# Mutating a helical minibinder against a Helotiales galactomannoprotein

Target, an antigenic cell wall galactomannoprotein from Helotiales (possibly one domain of it): MMVSIKNVFLFTTTALAAAVPSAPGSKVVYSDLVTLDNSVLSLKASIESYTGGLLTATPVLGGITAVHLANRKAYADALIISNASLADSQIIVDFVSDTLAKHIPDSVEILESKKALFKKDQLEGTVVESLKLLKYDHDTLSAALVKKIDPKVLPQAAVAVKVIDDALAKGIVTFST

Starting 70-residue minibinder: ESEIEKIIKFLFSPYLDYLKMIKAMMESGGDDDDDAKELFREEAELIFRYIKIRMKFVKKVIKEEKKKKQ

Predicted complex (target, then binder):
């Protein structure tokens, strides 16, 4: 049974209950993380569409740029906001755990599955340099957010950060060899 | 507008928009905001790294376009 009445019901109900942060600074960072997740999903789609050749590689490189810039915007905002309340911290970290911590590893896995195409296009070095830039972005963003997140949520945050960091590091190794 | 020009705009225009935003943030922060100065220095270094990466790709595209015209 690939589709059930439960699955249809869950699809229709997931539109309802997304909690958002209440404080203005937390709302800005949350919006930045939504934008970042959207850029990761768009990048994932461009990697799925990459079939070799520099013209189909161009959207992948553009998608990497969008992810980089979304990271830098979130980083800049995270530096200047006040500490998030426990409730806002939980909402932010739940969002990261439920989206970015799944979508970034998924995107890297698909990128790795196309290593042979990137090698044929002589783009493996470009991918390594791009992933190193994105890992720098992740490391700086996560460090800034951790300073603003309520201590009770830090263990959950650390798990999500490690999952994303490990995926980026693995991708760097894959395209370096 | 050539295909090469379209690719260059596609890869670099978003970064131009980002730099305008960073410039605006710096102008609103005042001269003695050490956090803003450190952010600007960091972003300046990252843009050089980014330009270097993407210019390698643009050179490959230009080389491929020259081959198609032969």
């Amino acid at each position: 049974m690939m589709v059930s009445i439960k699955n249809v019901f869950l699809f229709t109900t997931t539109a309802l209950a997304a909690a958002v942060p209440s404080a203005p600074g937390s709302k800005v960072v949350y919006s930045d993380l939504v934008t970042l997740d959207n850029s990761v999903l768009s990048l994932k789609a461009s990697i799925e569409s990459y079939t070799g050749g520099l013209l189909t590689a161009t959207p992948v490189l553009g998608g990497i740029t969008a992810v980089h810039l979304a990271n830098r915007k979130a980083y800049a905002d995270a530096l200047i906001i006040s500490n998030a309340s426990l409730a806002d911290s939980q909402i932010i970290v739940d969002f990261v755990s439920d989206t970015l911590a799944k979508h970034i590893p998924d995107s890297v896995e698909i990128l790795e599955s196309k290593k042979a195409l990137f090698k044929k296009d002589q783009l493996e070095g470009t991918v390594v340099e791009s992933l190193k830039l994105l890992k720098y972005d992740h490391d700086t963003l996560s460090a800034a957010l951790v300073k603003k997140i309520d201590p009770k949520v830090l263990p959950q945050a650390a798990v999500a950060v490690k999952v994303i960091d490990d995926a980026l590091a693995k991708g760097i190794v894959t395209f370096s060899t | 507008e050539s295909e090469i020009e379209k690719i260059i705009k596609f890869l670099f225009s978003p970064y131009l928009d980002y730099l305008k935003m960073i410039k605006a943030m710096m102008e609103s922060g005042g001269d003695d905001d050490d956090d803003a100065k450190e952010l600007f220095r960091e972003e300046a270094e990252l843009i050089f790294r980014y330009i270097k990466i993407r210019m390698k790709f643009v050179k490959k595209v230009i080389k491929e376009e020259k081959k198609k015209k032969q």

The target site was almost entirely helical. It ran from a largely nonpolar stretch, Leu54 to Thr65, past Arg72 to Leu79, with Gln122 to Asp137 alongside. The binder lay against it with two helices.

All structures were computed, and every change in binding reflects a prediction about the interface, not a measurement. Each mutant was made from and compared with the best design so far, called the template.

## I53Y and V61M

In helix 2 of the binder, Ile53 rested against target Glu129 and Val61 against target Leu54. Predicted affinity fell sharply, and the mutant could not be placed reliably. Both replacements were larger, so crowding was a possible cause.

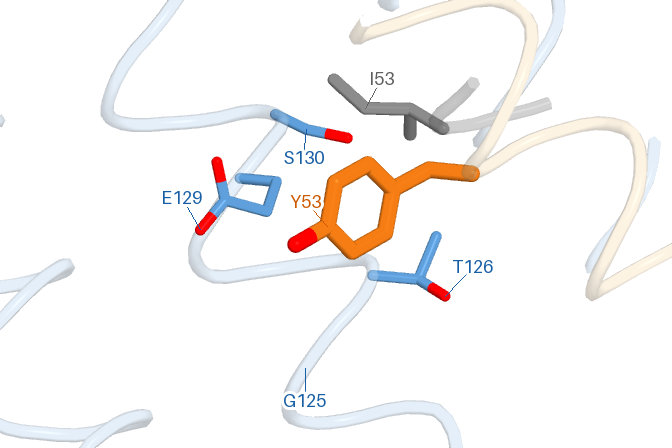
I53Y near target Thr126 and Glu129, with the old side chain gray, the new one orange and target residues blue. In every panel, a dashed line is a polar contact in that particular model; the description keeps to bonds found in a majority of the models.

## L11S and Y18L

In helix 1, binder Leu11 touched target Thr58 and Leu61, while binder Tyr18 lay against target Leu69 and Arg72. The pair was predicted to be strongly deleterious. No dependable binding mode emerged, perhaps because both mutations shrank the helix's packing surface.

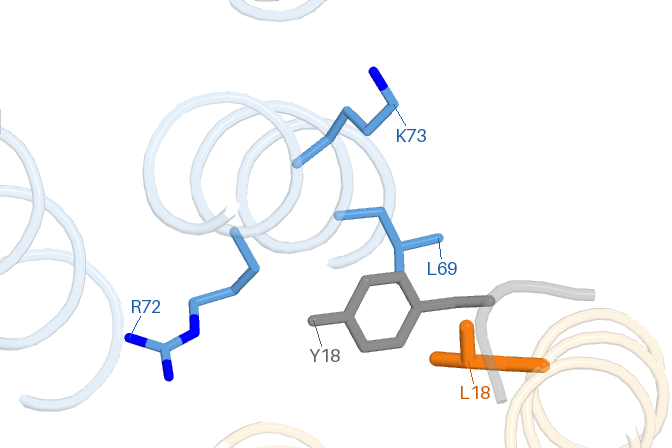
Y18L beside target Leu69, Arg72 and Lys73.

## L11I, I53K and K56F

Binder Leu11 met target Thr58 and Leu61, Ile53 met target Glu129, and Lys56 had no consistent partner. Predicted affinity dropped steeply, leaving the complex uncertain. Placing lysine near a glutamate was evidently not enough to offset whatever the combination disrupted.

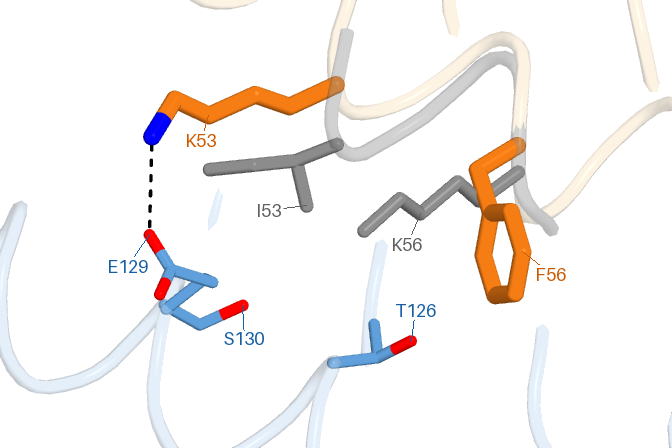
I53K and K56F with target Thr126, Glu129 and Ser130.

## L46E and R49L

Binder Leu46 sat against target Arg72 and Tyr136, and binder Arg49 against target Leu133. A large fall in predicted affinity followed, with no reliable placement. Although the new residues looked complementary to their neighbors, partly burying a carboxylate at position 46 may have been costly.

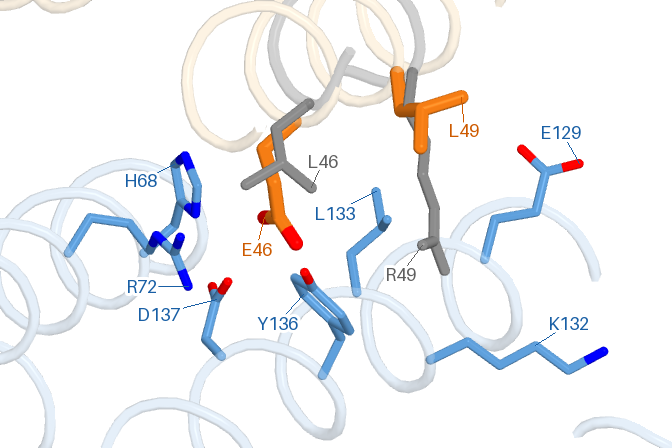
L46E and R49L near target Arg72, Leu133 and Tyr136.

## E43D and M55Q

Binder Glu43 formed a salt bridge with target Arg72, whereas binder Met55 made no lasting contact. The mutations were predicted to be beneficial, and this mutant became the template.

Asp43 kept the bridge, and Gln55 stayed off the interface. Binder Glu42 now leaned on Arg72, while binder Tyr18 lost touch with it. The shorter acid may have let Arg72 settle between two carboxylates, though neither mutation was tested alone.

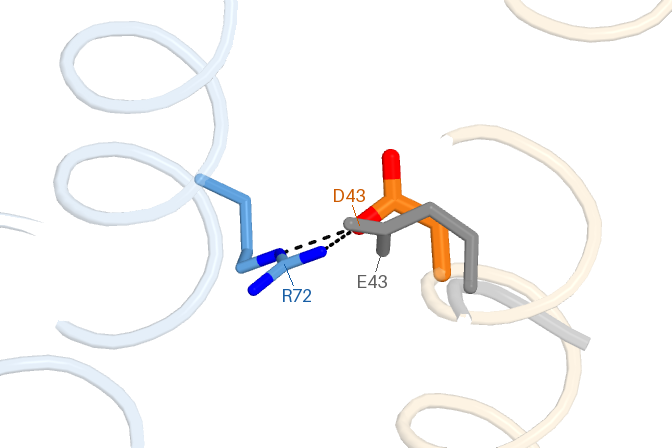
E43D beside target Arg72.

## R54A

Binder Arg54 lay against target Leu61 and hydrogen-bonded to its backbone and to target Thr65. Truncating it was predicted to be neutral, and the template was retained.

Ala54 made no regular contact. Binder Tyr15 moved its hydrogen bond from target Thr65 to His68, Tyr18 regained target Arg72, and Leu11 left target Thr58. The arginine's bonds seemed dispensable, possibly because the interface could readjust.

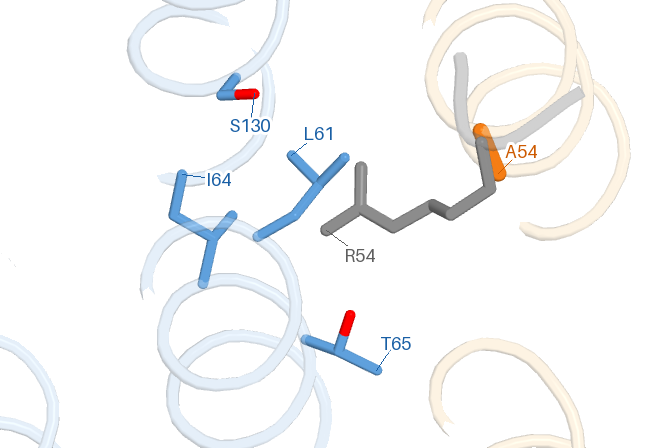
R54A near target Leu61, Thr65 and Ser130.

## E42V, F57D and V61Y

Binder Glu42 paired with target Arg72 and hydrogen-bonded to target Tyr136. Binder Phe57 nestled among target Leu54, Ala57, Thr58, Leu61 and Leu123, with binder Val61 also on that Leu54. This combination was predicted to be severely deleterious, and its position on the target was unresolved. A charge in place of the ring in that nonpolar pocket was a likely contributor.

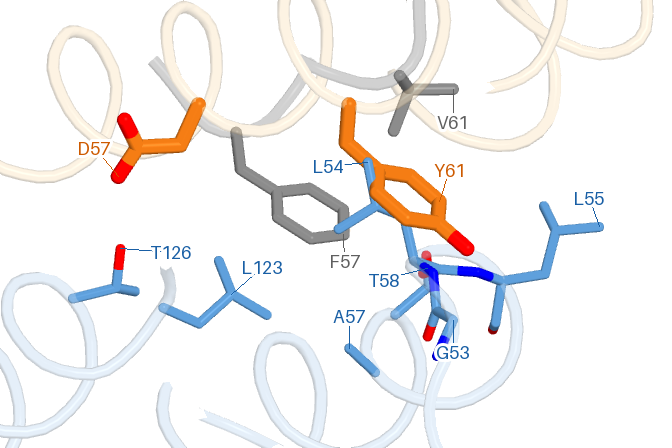
F57D and V61Y, laid onto the earlier design's pose, near target Leu54, Thr58 and Leu123.

## E3L

Binder Glu3, near the start of helix 1, only grazed target Leu55. Predicted affinity rose, and Leu3 was carried forward. It too merely brushed Leu55, so the contacts did not explain the gain, although leucine plausibly suited that nonpolar neighbor better than a charge did.

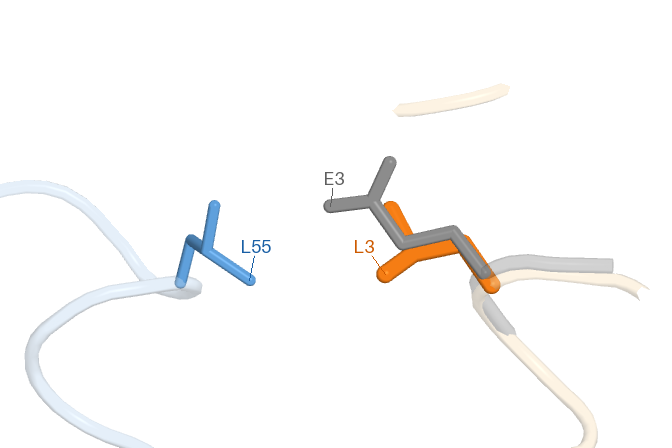
E3L next to target Leu55.

## I47S

Binder Ile47 made marginal contact with target His68. The mutation was predicted to be deleterious and was dropped. Ser47 did not engage the target, and binder Tyr15 came to rest on His68. With so little direct contact lost, poorer packing within the binder may have been responsible.

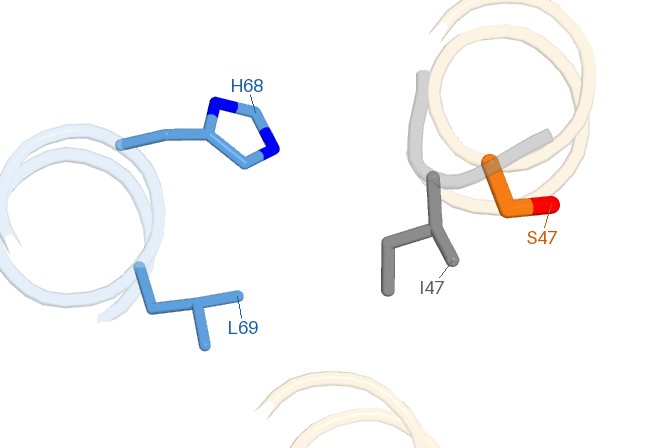
I47S near target His68 and Leu69.

## I7Y, M25A and L39V

Binder Ile7 touched target Thr58, Met25 had no regular partner, and Leu39 covered target Tyr75 and Ala76. Predicted affinity fell far below the template's, and no credible complex remained. Extra bulk at position 7 or shorter reach at position 39 could have contributed.

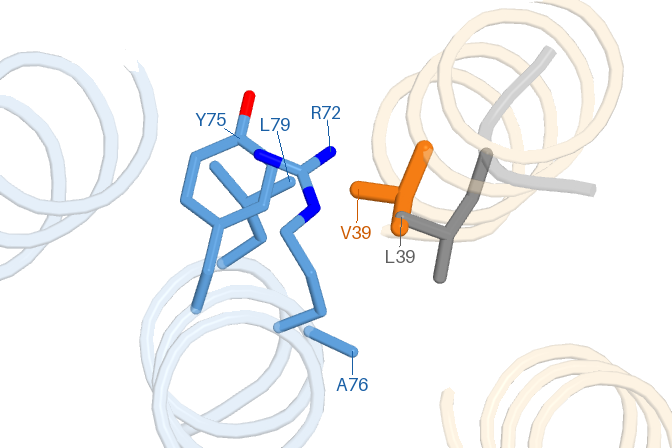
L39V near target Tyr75, Ala76 and Leu79.

## F10Y

Binder Phe10 lay over target Thr58, Pro59 and Gly62. Predicted affinity held steady, so the template stood. Tyr10 covered the same residues, suggesting that the ring did the packing on this shallow surface and the hydroxyl added little.

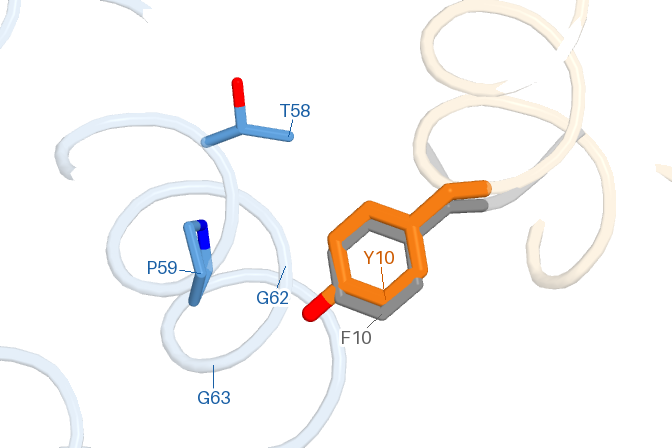
F10Y over target Thr58, Pro59 and Gly62.

## Y15F and V61A

Binder Tyr15 touched and hydrogen-bonded to target Thr65, while binder Val61 met target Leu54. These small truncations were predicted to be strongly deleterious, with no trustworthy binding mode. Losing the hydroxyl, the nonpolar contact or both may have mattered.

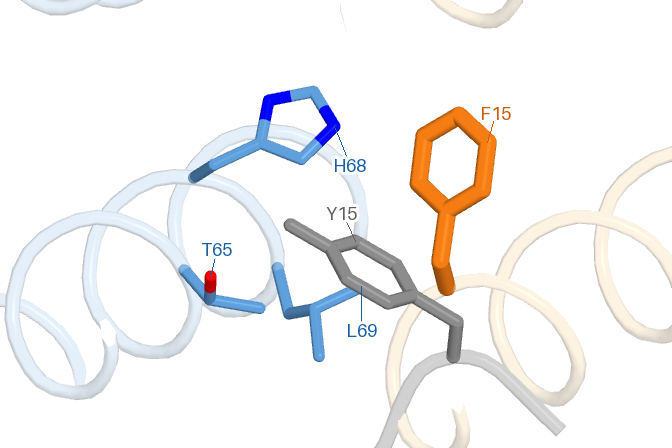
Y15F beside target Thr65, His68 and Leu69.

## I7L, F10L and Y50W

Binder Ile7 and Phe10 shared target Thr58, with the ring extending over Pro59 and Gly62. Binder Tyr50 sat among target Ile64, His68 and Leu133, hydrogen-bonding to Asp137 and the Leu134 backbone. Predicted affinity plunged, and the binder's placement became unreliable. Tryptophan may have fitted poorly in a space that suited a phenol, though helix 1 had changed too.

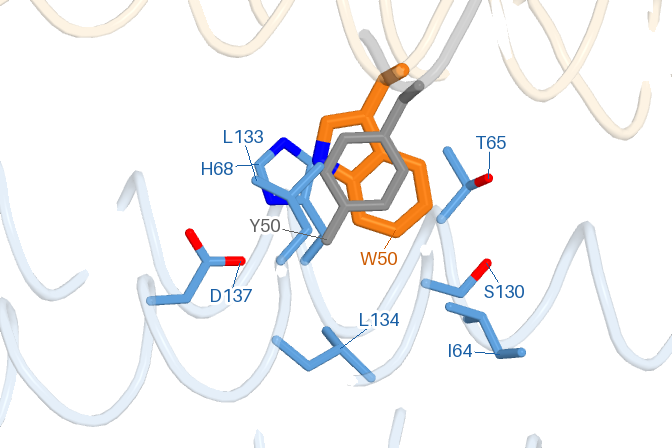
Y50W among target Ile64, His68, Leu133 and Asp137.

## Y15R, Y50H, I53Y and F57L

Binder Tyr15 bonded to target Thr65, Tyr50 reached target Asp137, Ile53 touched target Glu129, and Phe57 filled the pocket by target Leu61. The set was predicted to be highly deleterious. No convincing complex was obtained, and with several aromatic contacts altered together, no single cause could be assigned.

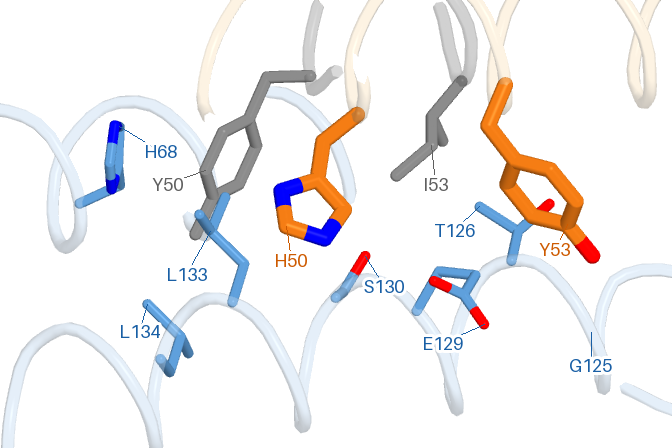
Y50H and I53Y near target His68, Glu129 and Leu133.

## F10Y, Y15H, F40Y and R54L

Binder Phe10 covered target Thr58, Pro59 and Gly62, and Phe40 had no stable target contact. Binder Tyr15 and Arg54 both bonded to target Thr65, with the arginine also engaging Leu61. Predicted affinity rose, making this the new template.

Tyr10 packed as before, His15 preserved the Thr65 bond, Tyr40 remained off the interface, and binder Leu54 rested on target Leu61. Binder Leu3 settled onto target Leu55, and Tyr18 bonded to the target Lys73 backbone. Binder Leu46 replaced Arg49 on target Leu133, while Tyr50 left target His68. Since F10Y alone had been neutral, the gain probably involved the other mutations, perhaps through leucine's match with Leu61.

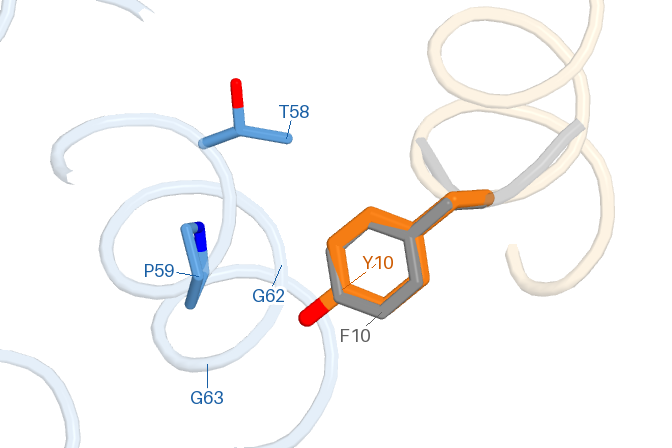
F10Y against target Thr58, Pro59 and Gly62.

## L3N, Y18F and L39F

Binder Leu3 touched target Leu55, and Leu39 touched target Tyr75 and Ala76. Binder Tyr18 lay along target Leu69 and Arg72 and bonded to the Lys73 backbone. Together the mutations were predicted to be markedly deleterious.

Asn3 disengaged, Phe18 still packed but lacked the hydroxyl for its bond, and Phe39 extended to target Leu79. Binder Tyr50 found new bonds to target Leu61 and Thr65, but His15 lost its Thr65 bond, Leu11 left target Thr58, and Glu42 packed less on target Arg72. A loosened helix 1 may have outweighed the gains.

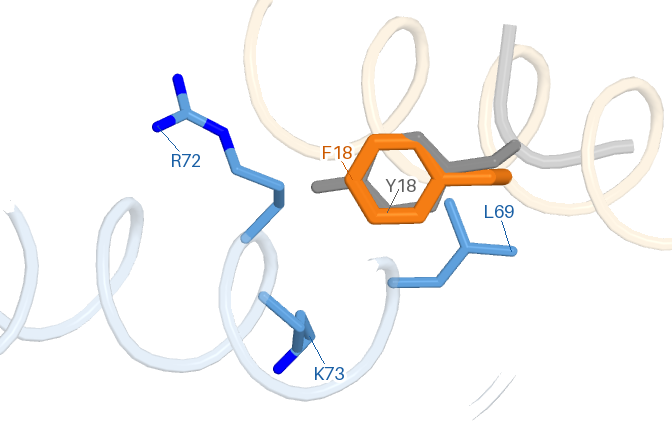
Y18F alongside target Leu69, Arg72 and Lys73.

## L11T, E42Y and L54W

Binder Leu11 and Leu54 shared target Leu61, with Leu11 also on Thr58. Binder Glu42 linked target Arg72 and Tyr136. Predicted affinity fell heavily.

Thr11 lost contact, and Tyr42 held Tyr136 but gave up the salt bridge. Trp54 spread over target Thr58, Leu61 and Gly62 and bonded to Thr65. Despite some added packing elsewhere, binder Ile7 left Thr58, Tyr10 left target Pro59, and His15 lost its Thr65 bond. The bulky indole may have displaced a helix 1 already weakened at position 11.

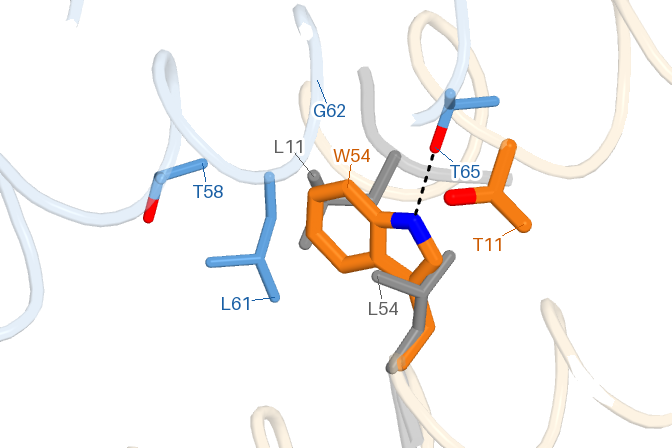
L54W and L11T near target Thr58, Leu61, Gly62 and Thr65.

## I22R, M26V and D35L

Binder Ile22, Met26 and Asp35 all lacked persistent target contacts. Their replacement was predicted to be beneficial, and the mutant was adopted.

Arg22 skimmed target Ala76, Val26 stayed clear, and Leu35 packed against target Leu79. Extending the nonpolar interface there was a plausible explanation, although D35L was not tested separately.

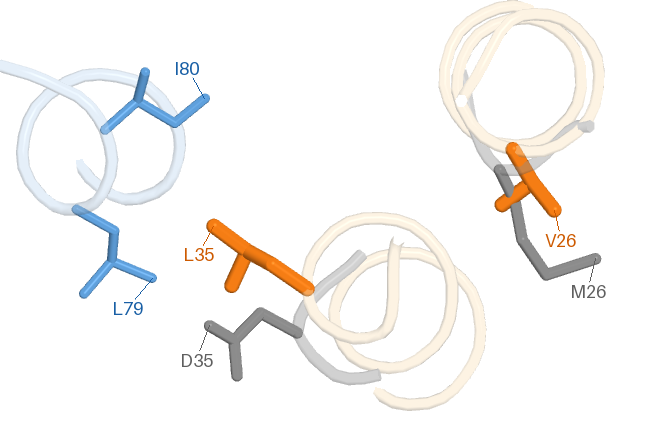
D35L and M26V with target Leu79 and Ile80.

## The final design

That last mutant was the best overall, with a confidently modelled interface and predicted affinity far above the starting design's. It carried E3L, F10Y, Y15H, I22R, M26V, D35L, F40Y, E43D, R54L and M55Q.

Final sequence: ESLIEKIIKYLFSPHLDYLKMRKAMVESGGDDDDLAKELYREDAELIFRYIKILQKFVKKVIKEEKKKKQ

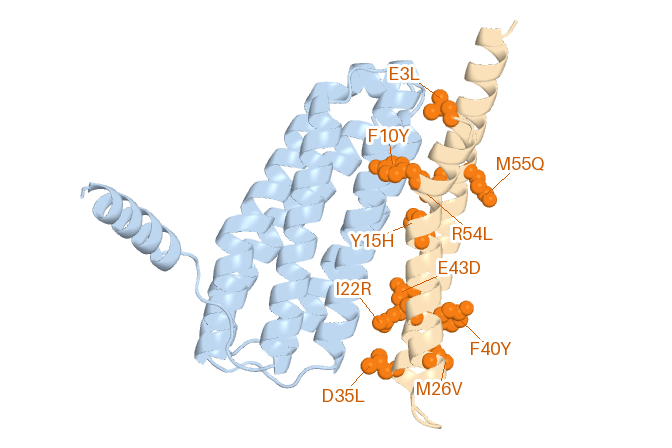
The final complex, with the target pale blue, the binder pale orange and side chains that differ from the start as orange spheres.

## What this target wants from a binder

The predictions favored nonpolar coverage of the target from Leu54 to Gly62. Binder Phe57 filled the pocket, supported by Ile7, Leu11, Leu54, Val61 and either Phe or Tyr at position 10. Leucines at binder positions 3 and 35 extended this kind of packing to target Leu55 and Leu79, while binder Leu39 covered target Tyr75 and Ala76.

The favored polar contacts were binder Glu42 and Asp43 on target Arg72, binder His15 on target Thr65, and the binder Tyr18 hydroxyl on the nearby target backbone. Binder Leu46, Tyr50 and Ile53 held the target helix bearing Glu129 and Leu133.

The predictions argued against serine at binder position 47. More tentatively, because these mutations came in groups, they disfavored small polar residues at 11, acids at 46 or 57, tryptophan at 50 or 54, and removal of the hydrogen-bonding groups at 15 and 18.